# Shaping an antibody Fv against a bacterial DUF433 protein

A loop phenylalanine, set among charged side chains, is the most distinctive residue of this site on a bacterial DUF433 domain-containing protein. All the structures and effects on binding described here come from a prediction model, with no laboratory measurement behind them.

Target sequence: MTDREGKRRIVSDPEIRFGKPSVRGTRIAVEDILRMASQGQSIADVLAQYPNLSKEDVLAAHEFAADHIRDAFSSRPEAAE

Starting Fv: VH: QVQLQESGPGLVKPSETLSLTCTVSGFSVSFSMLHWVRQAPGKGLEWLGVIADPDDARYNTPFTSRLTISVDTSKNQFSLKLSSVTAADTAVYYCARMNLKGDMHWGQGTLVTVSS VL: EIVLTQSPDFQSVTPKEKVTITCRASQSVSKYLHWYQQKPDQSPKLLIKHSSTLLSGIPSRFSGSGSGTDFTLTINSLEAEDAATYYCQQLQSSLSTFGQGTKLEIK

In silico complex, binder last:
């Protein structure tokens, strides 16, 4: 997902969070946004907590995760339950 | 204004644990890339490790069994513990932080001497 | 581990001369290479970030170039206060490393 200037909203920079997929211009990783959602936080709650994020940034994080969920599953070693 | 300051004992006995705290201002330690670096007298810079959040630290390979870096968000501090020290661990220890633009800001350093 | 090898280890130089220090990485670090100046009893001072971006307040006689594995720090007209030890650092890997250092002395 891109912004109004055509720049990718989710980026990987080795100097930010060890290259984890993160929102451009912030330290907020895709995984942080997903964890907040799993804890029951709404998009409005996330934006109130991180006012430098836009709604589009939060949606881009979810889209990025959805696009890559098969790769994450396929890369896992079989885990004990 | 970004500031970092190392603190802790200047003298540590062999086999004990070296413990240092970096107190910071002008930025939040939360999700910051927070580094420890040391320099033995007359020697070069040695990177020790980095922490990005409480559960995500990376350590230079020789130190993986002895080094712990942690963050205390409530105090806006991060710390270093190095166990089982010897005279080879005598050095000036620096804390440092990289901002979003790639600037690295350093503390002034603190000398830790390992001696009986 | 990404090894950074600097050249030379030390050099005695004449004021106003051009000085070139190199840093070679054992594998690509893209642009994620920083240059530091360190004077005795001081913390390192960042001169150049991302291979070639000069930090604010650093004299324009300093410049950096390179990408990938081969990097250069240049001092175009050496001044007496430039006597120091210079280090490169890579931040491409989560396991960062420093070069061994280059000591510059004034003749």
């Amino acid at each position: 997902m891109t912004d109004r200037e055509g720049k990718r909203r989710i980026v990987s920079d080795p100097e930010i969070r060890f290259g984890k997929p993160s929102v451009r211009g912030t330290r907020i990783a895709v995984e942080d946004i997903l964890r907040m959602a799993s804890q029951g936080q709404s998009i409005a709650d996330v934006l109130a907590q991180y006012p430098n994020l836009s709604k589009e940034d939060v949606l881009a994080a979810h889209e990025f995760a959805a696009d890559h969920i098969r790769d994450a599953f396929s890369s896992r070693p079989e885990a004990a339950e | 204004q970004v500031q970092l300051q190392e603190s802790g004992p200047g003298l540590v006995k062999p086999s004990e644990t070296l413990s240092l705290t970096c107190t910071v201002s002008g930025f939040s330690v939360s999700f910051s890339m927070l580094h420890w670096v040391r320099q033995a007298p007359g020697k070069g810079l040695e990177w020790l490790g980095v922490i990005a959040d409480p559960d995500d630290a990376r350590y230079n390979t020789p130190f993986t069994s002895r080094l712990t870096i942690s963050v205390d968000t409530s105090k806006n501090q991060f710390s270093l513990k190095l166990s089982s020290v010897t005279a080879a661990d005598t050095a000036v220890y620096y804390c440092a932080r990289m901002n979003l633009k790639g600037d690295m800001h350093w503390g002034q350093g603190t000398l830790v001497t390992v001696s009986s | 581990e990404i090894v950074l090898t600097q050249s030379p280890d030390f050099q005695s130089v004449t004021p106003k001369e051009k000085v070139t220090i190199t840093c070679r990485a054992s594998q690509s670090v893209s642009k994620y290479l920083h240059w530091y100046q360190q004077k005795p009893d001081q913390s390192p001072k960042l001169l150049i970030k991302h291979s070639s971006t000069l930090l604010s307040g650093i004299p324009s006689r300093f410049s950096g170039s390179g990408s990938g594995t081969d990097f250069t720090l240049t001092i175009n007209s050496l001044e007496a206060e430039d006597a120091a030890t210079y280090y490169c650092q890579q931040l491409q890997s989560s396991l960062s490393t420093f070069g061994q250092g280059t000591k510059l002395e004034i003749k």

Binder residues carry H: for the heavy chain or L: for the light chain, and target residues have no prefix. Numbering runs sequentially along each chain rather than following an antibody scheme.

At the start, that phenylalanine, F18, lies against H:M33, H:V50, H:A52, H:D56, H:R58 and L:S94. Aspartates in CDR-H2 pair with R17 and K20, while L:Y32 covers P14 and E15.

## Step 1: H:F31Y, H:A52T and L:L91D

Together, H:F31Y, H:A52T and L:L91D are predicted to diminish binding sharply. Beforehand, H:F31 rests on R17 and R27, H:A52 meets R17 and F18, and L:L91 grazes P14 and E15. The variant has no reliable pose. Crowding near F18 or repulsion from E15 could be responsible, but the mutations cannot be separated. The starting design remains the current lead.

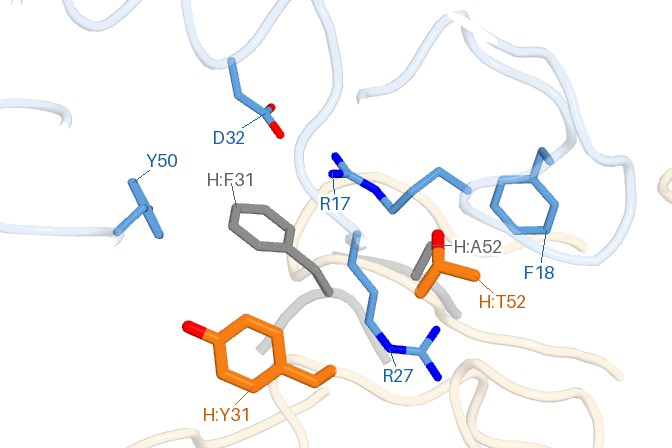
H:F31Y and H:A52T are overlaid on the earlier pose near R17, F18 and R27, with old side chains gray, new ones orange and target residues blue. In every panel, a dashed line is a polar contact in that particular model; the description keeps to bonds found in a majority of the models.

## Step 2: L:Y32L

L:Y32L scores far below the current lead and is dropped. The CDR-L1 tyrosine lies against P14 and E15, whereas the leucine variant cannot be placed with confidence. Aromatic rings often stack well on proline, and leucine probably cannot replace that flat surface.

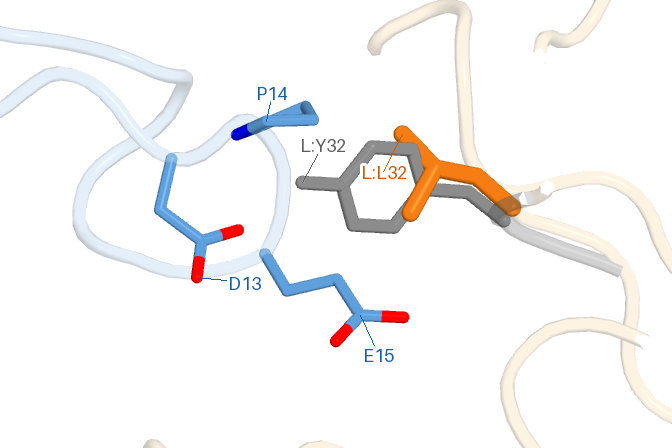
L:Y32L is superimposed on the earlier pose beside D13, P14 and E15.

## Step 3: L:S51A and L:Q92M

Predicted affinity is higher with L:S51A and L:Q92M, and both carry forward. In CDR-L3, the glutamine only brushes P14, while methionine settles against it, plausibly a better match for the nonpolar ring. Neither serine nor alanine at L:51 keeps a target contact, although an indirect contribution remains possible. The gain comes despite H:D53 losing its salt bridge to K20.

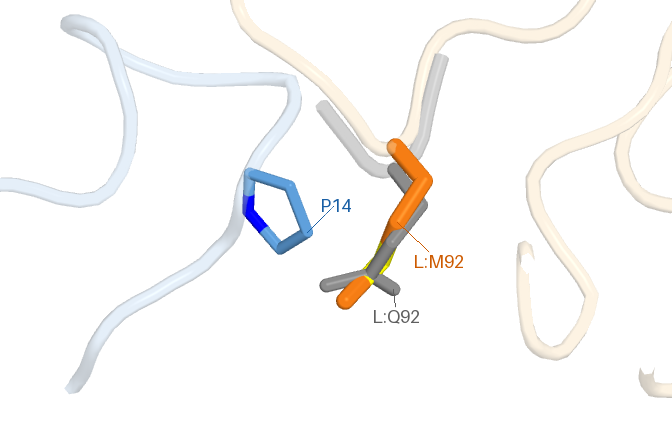
L:Q92M is shown next to P14.

## Step 4: H:M98L, L:L91R and L:M92K

The combination of H:M98L, L:L91R and L:M92K is predicted to boost binding greatly and becomes the current lead. Where leucine at L:91 hardly reaches the target, arginine lies along E15 and forms a salt bridge with it. L:H34 also gains a hydrogen bond to E15. The other mutated positions keep their partners, H:98 on E15 and L:92 on P14. The new charge pair is the likeliest explanation, though this step does not isolate it.

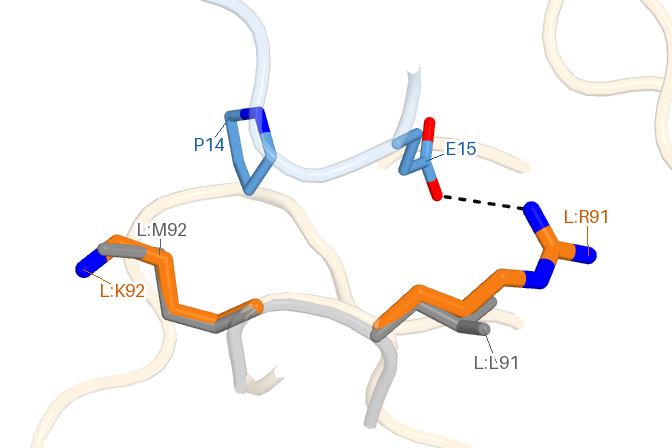
L:L91R and L:M92K appear with P14 and E15.

## Step 5: H:F31Y and H:M33W

Pairing H:F31Y with H:M33W in CDR-H1 is computed to be highly unfavorable, so neither is kept. H:F31 now touches R27 and Y50, and tyrosine retains only R27. Tryptophan gives up the methionine's contact with F18 for I16 and R27. Elsewhere, H:L98 leaves E15 and L:Y32 picks up D13, suggesting that the added bulk shifts the whole interface.

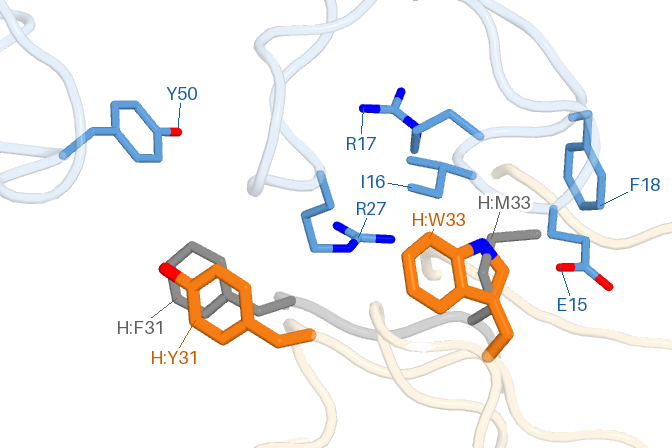
H:M33W and H:F31Y are drawn among I16, R17, F18, R27 and Y50.

## Step 6: H:D53E, L:R91K and L:K92I

With H:D53E, L:R91K and L:K92I, predicted affinity is much lower, and the current lead stands. The contacts do not explain the drop. Glutamate keeps the salt bridge to R17 and adds packing there, lysine still pairs with E15, and isoleucine still meets P14.

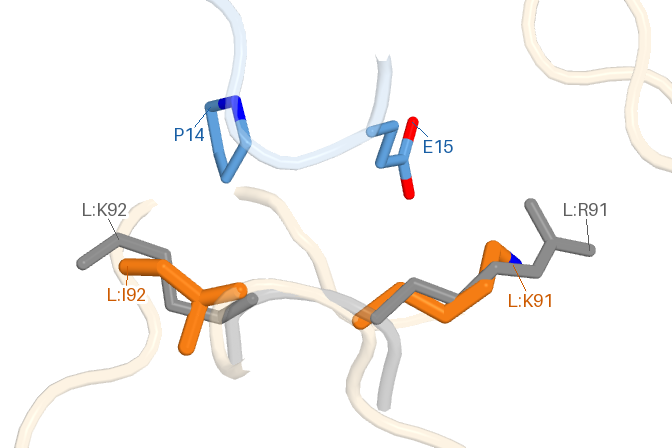
L:R91K and L:K92I are shown beside P14 and E15.

## Step 7: L:S52T

L:S52T is predicted to be neutral and is not carried forward. This CDR-L2 position makes no lasting contact with the target as either residue, so the extra methyl group presumably has little to affect.

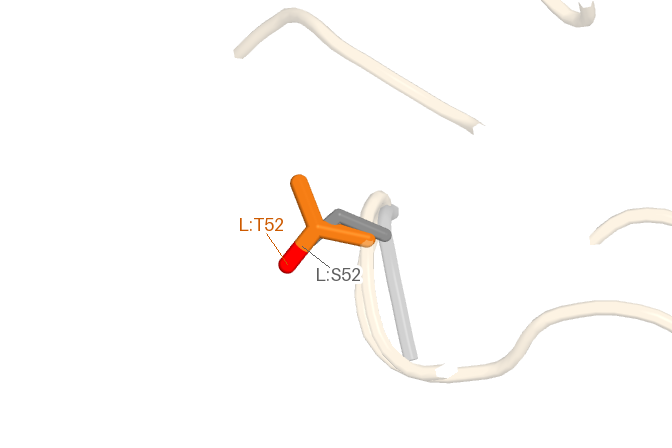
L:S52T is shown with no target residue near enough to draw.

## Step 8: L:R91S

On its own, L:R91S is predicted to be deleterious, so arginine stays. Serine still touches E15 and hydrogen-bonds to it, but the salt bridge disappears. H:F31 also loses Y50, and L:K92 loses P14. This supports a role for the charge pair, although lysine's presence in step 6 shows that keeping the charge does not guarantee a good score.

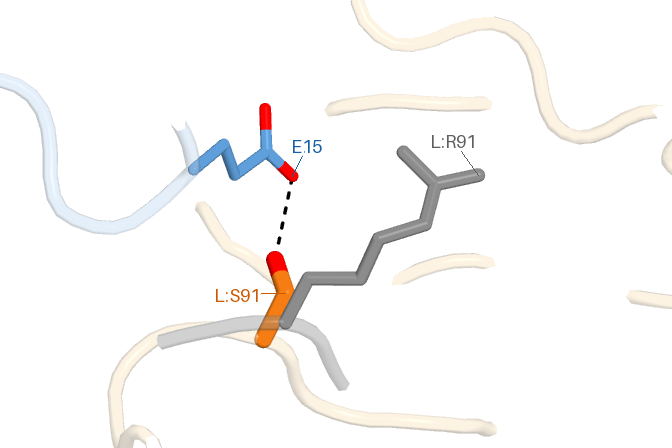
L:R91S is pictured with E15.

## Step 9: H:F31D

H:F31D scores above the current lead and takes its place. The phenylalanine's packing on R27 and Y50 gives way to a glancing contact with R27. Meanwhile, H:D53 gains a salt bridge to R27 and H:M33 reaches R17. The benefit may be indirect, with a smaller, acidic residue letting these arginines settle against its neighbors.

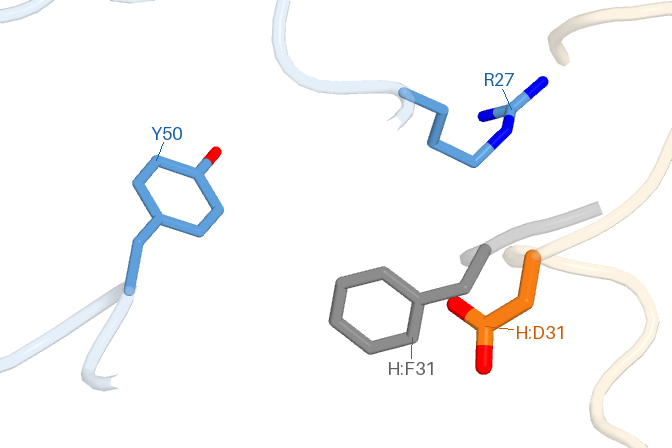
H:F31D is drawn with R27 and Y50.

## Step 10: H:D31G, H:L98M and L:Y32N

A large loss of affinity is predicted for H:D31G, H:L98M and L:Y32N, and all are discarded. Glycine skims R17 and R27, and methionine stays on E15. Asparagine replaces the tyrosine's packing on P14 and E15 with a hydrogen bond to E15. H:D53 trades R27 for K20, H:A52 loses its backbone hydrogen bond to R27, and H:M33 leaves R17. With both chains disturbed, no single mutation can take the blame.

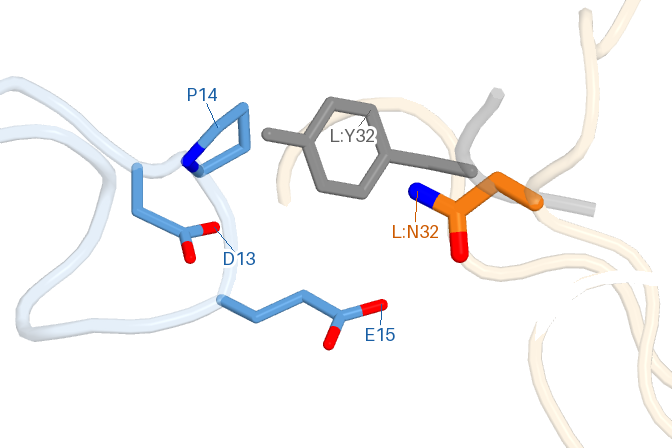
L:Y32N appears near D13, P14 and E15.

## Step 11: H:M33Y

H:M33Y is predicted to diminish binding severely, and methionine is retained. In place of packing on R17 and F18, tyrosine contacts I16 and hydrogen-bonds to the R17 backbone. H:S32 gains a backbone hydrogen bond to R27. As in step 5, H:L98 comes off E15 and L:Y32 meets D13. The repeated pattern suggests that a large ring fits poorly beside F18 and that new hydrogen bonds do not compensate.

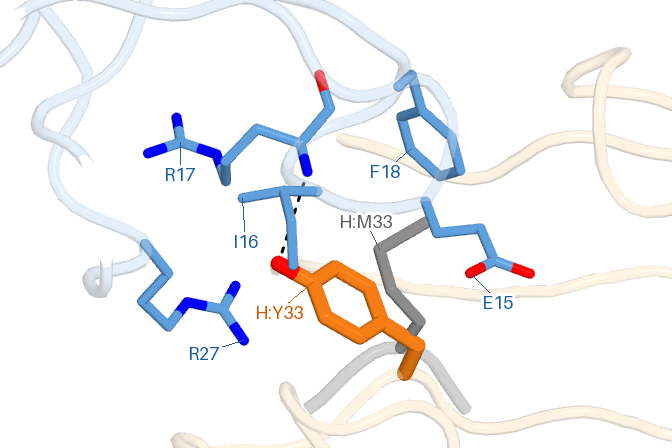
H:M33Y is shown among E15, I16, R17, F18 and R27.

## Step 12: L:Y32N

Taken alone, L:Y32N is computed to be strongly unfavorable and is set aside. Packing on P14 and E15 dwindles to a faint touch on P14, and H:D56 loses its salt bridge to K20. This mutation could account for much of the drop in step 10. Since both leucine and asparagine fare badly, the tyrosine ring itself seems important.

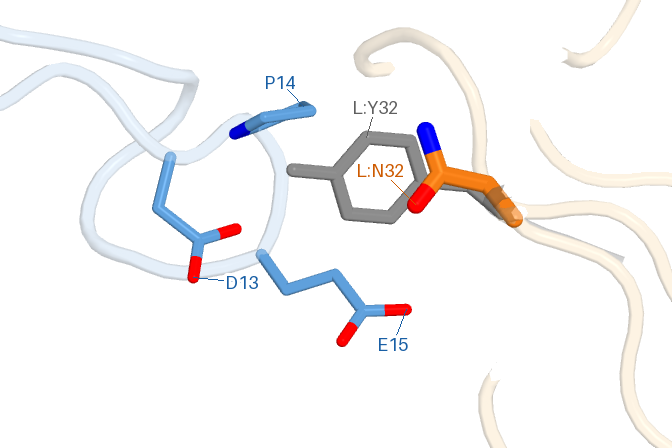
L:Y32N is drawn alongside D13, P14 and E15.

## Step 13: H:D56F

Predicted affinity is far lower with H:D56F, leaving the current lead unchanged. Both side chains touch F18, but phenylalanine cannot form the salt bridge to K20, and H:M33 also slips off R17. This CDR-H2 position appears to need its charge more than extra hydrophobic surface.

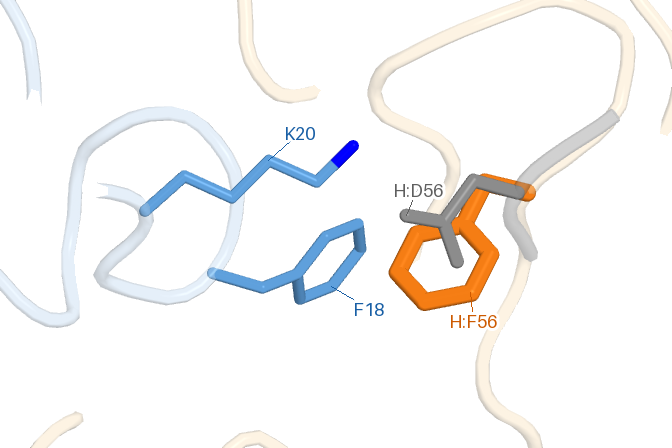
H:D56F is pictured beside F18 and K20.

## Step 14: L:K92Y

L:K92Y scores about level with the current lead, which keeps its lysine. By now that lysine only grazes P14, and tyrosine does the same. Such a marginal contact may explain why very different side chains are tolerated.

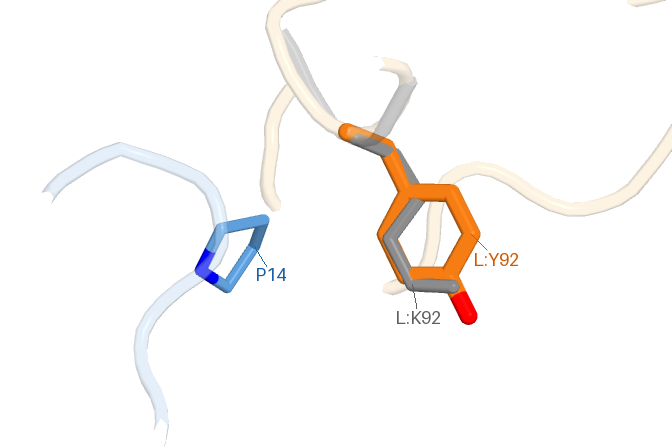
L:K92Y is shown near P14.

## Step 15: H:M33F and L:R91L

Combining H:M33F and L:R91L is predicted to be highly deleterious, and neither is adopted. The variant lacks both the methionine that meets R17 and F18 and the arginine that pairs with E15. Its pose is too uncertain to read, but earlier steps make either mutation a plausible cause.

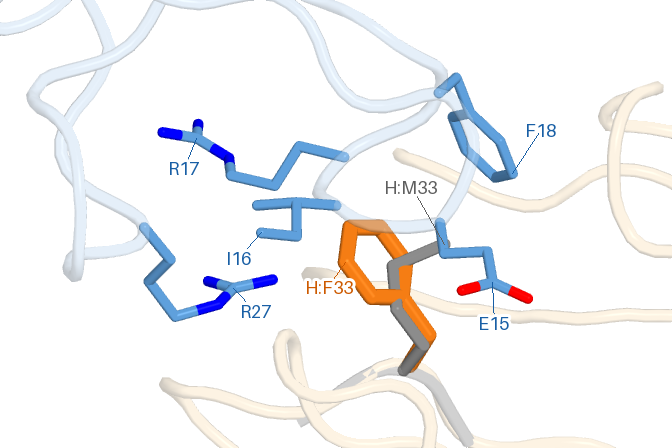
H:M33F is overlaid on the earlier pose among I16, R17, F18 and R27.

## Step 16: H:D56F, H:R58L and H:L98E

The variant with H:D56F, H:R58L and H:L98E scores far below the current lead and is not kept. In the lead, H:D56 and H:R58 flank F18, H:D56 pairs with K20, and H:L98 rests on E15. No dependable pose emerges after mutation. H:D56F is already costly alone, and a glutamate facing E15 may add repulsion.

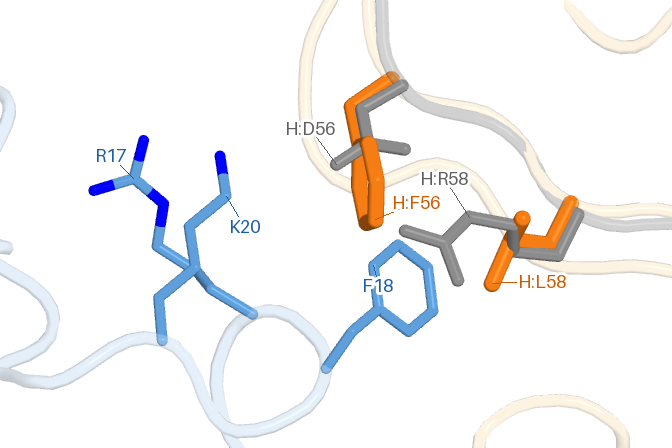
H:D56F and H:R58L are superimposed on the earlier pose near R17, F18 and K20.

## What the target wants from a binder

The best design overall comes from step 9 and carries H:F31D, H:M98L, L:S51A, L:L91R and L:Q92K relative to the start. Its predicted affinity is far higher, and its interface is modelled with confidence.

Final Fv: VH: QVQLQESGPGLVKPSETLSLTCTVSGFSVSDSMLHWVRQAPGKGLEWLGVIADPDDARYNTPFTSRLTISVDTSKNQFSLKLSSVTAADTAVYYCARLNLKGDMHWGQGTLVTVSS VL: EIVLTQSPDFQSVTPKEKVTITCRASQSVSKYLHWYQQKPDQSPKLLIKHASTLLSGIPSRFSGSGSGTDFTLTINSLEAEDAATYYCQQRKSSLSTFGQGTKLEIK

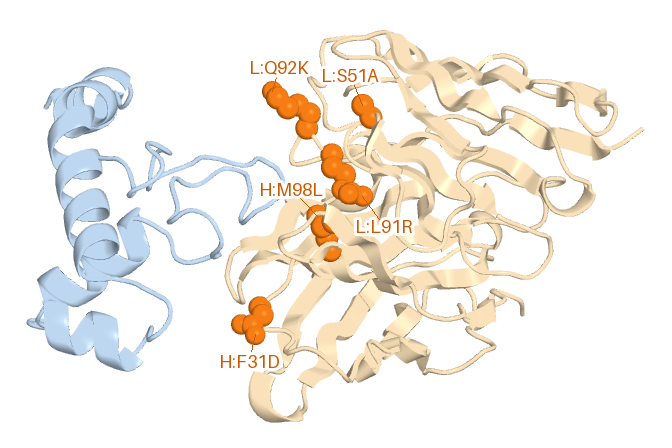
The final complex shows the target in pale blue and the binder in pale orange, with side chains that differ from the start as orange spheres.

Around F18, the predictions favor flexible methionine at H:33, accompanied by H:V50, H:A52, H:R58 and L:S94. Nearby, H:L100 covers I16, T26 and R27, though it is never varied. For the basic residues they favor acidic partners: H:D56 pairs with K20, H:D53 pairs with R17 and R27, and aspartate is preferred to phenylalanine at H:31.

At P14 and E15, the favored arrangement is tyrosine at L:32 and arginine at L:91, with H:L98 resting on E15 and both L:H34 and L:H50 hydrogen-bonding to it. Positions L:52 and L:92 look more forgiving. The predictions argue against aromatic bulk at H:33, replacing the L:32 ring with a smaller side chain, and giving up the salt bridges made by H:D56 and L:R91.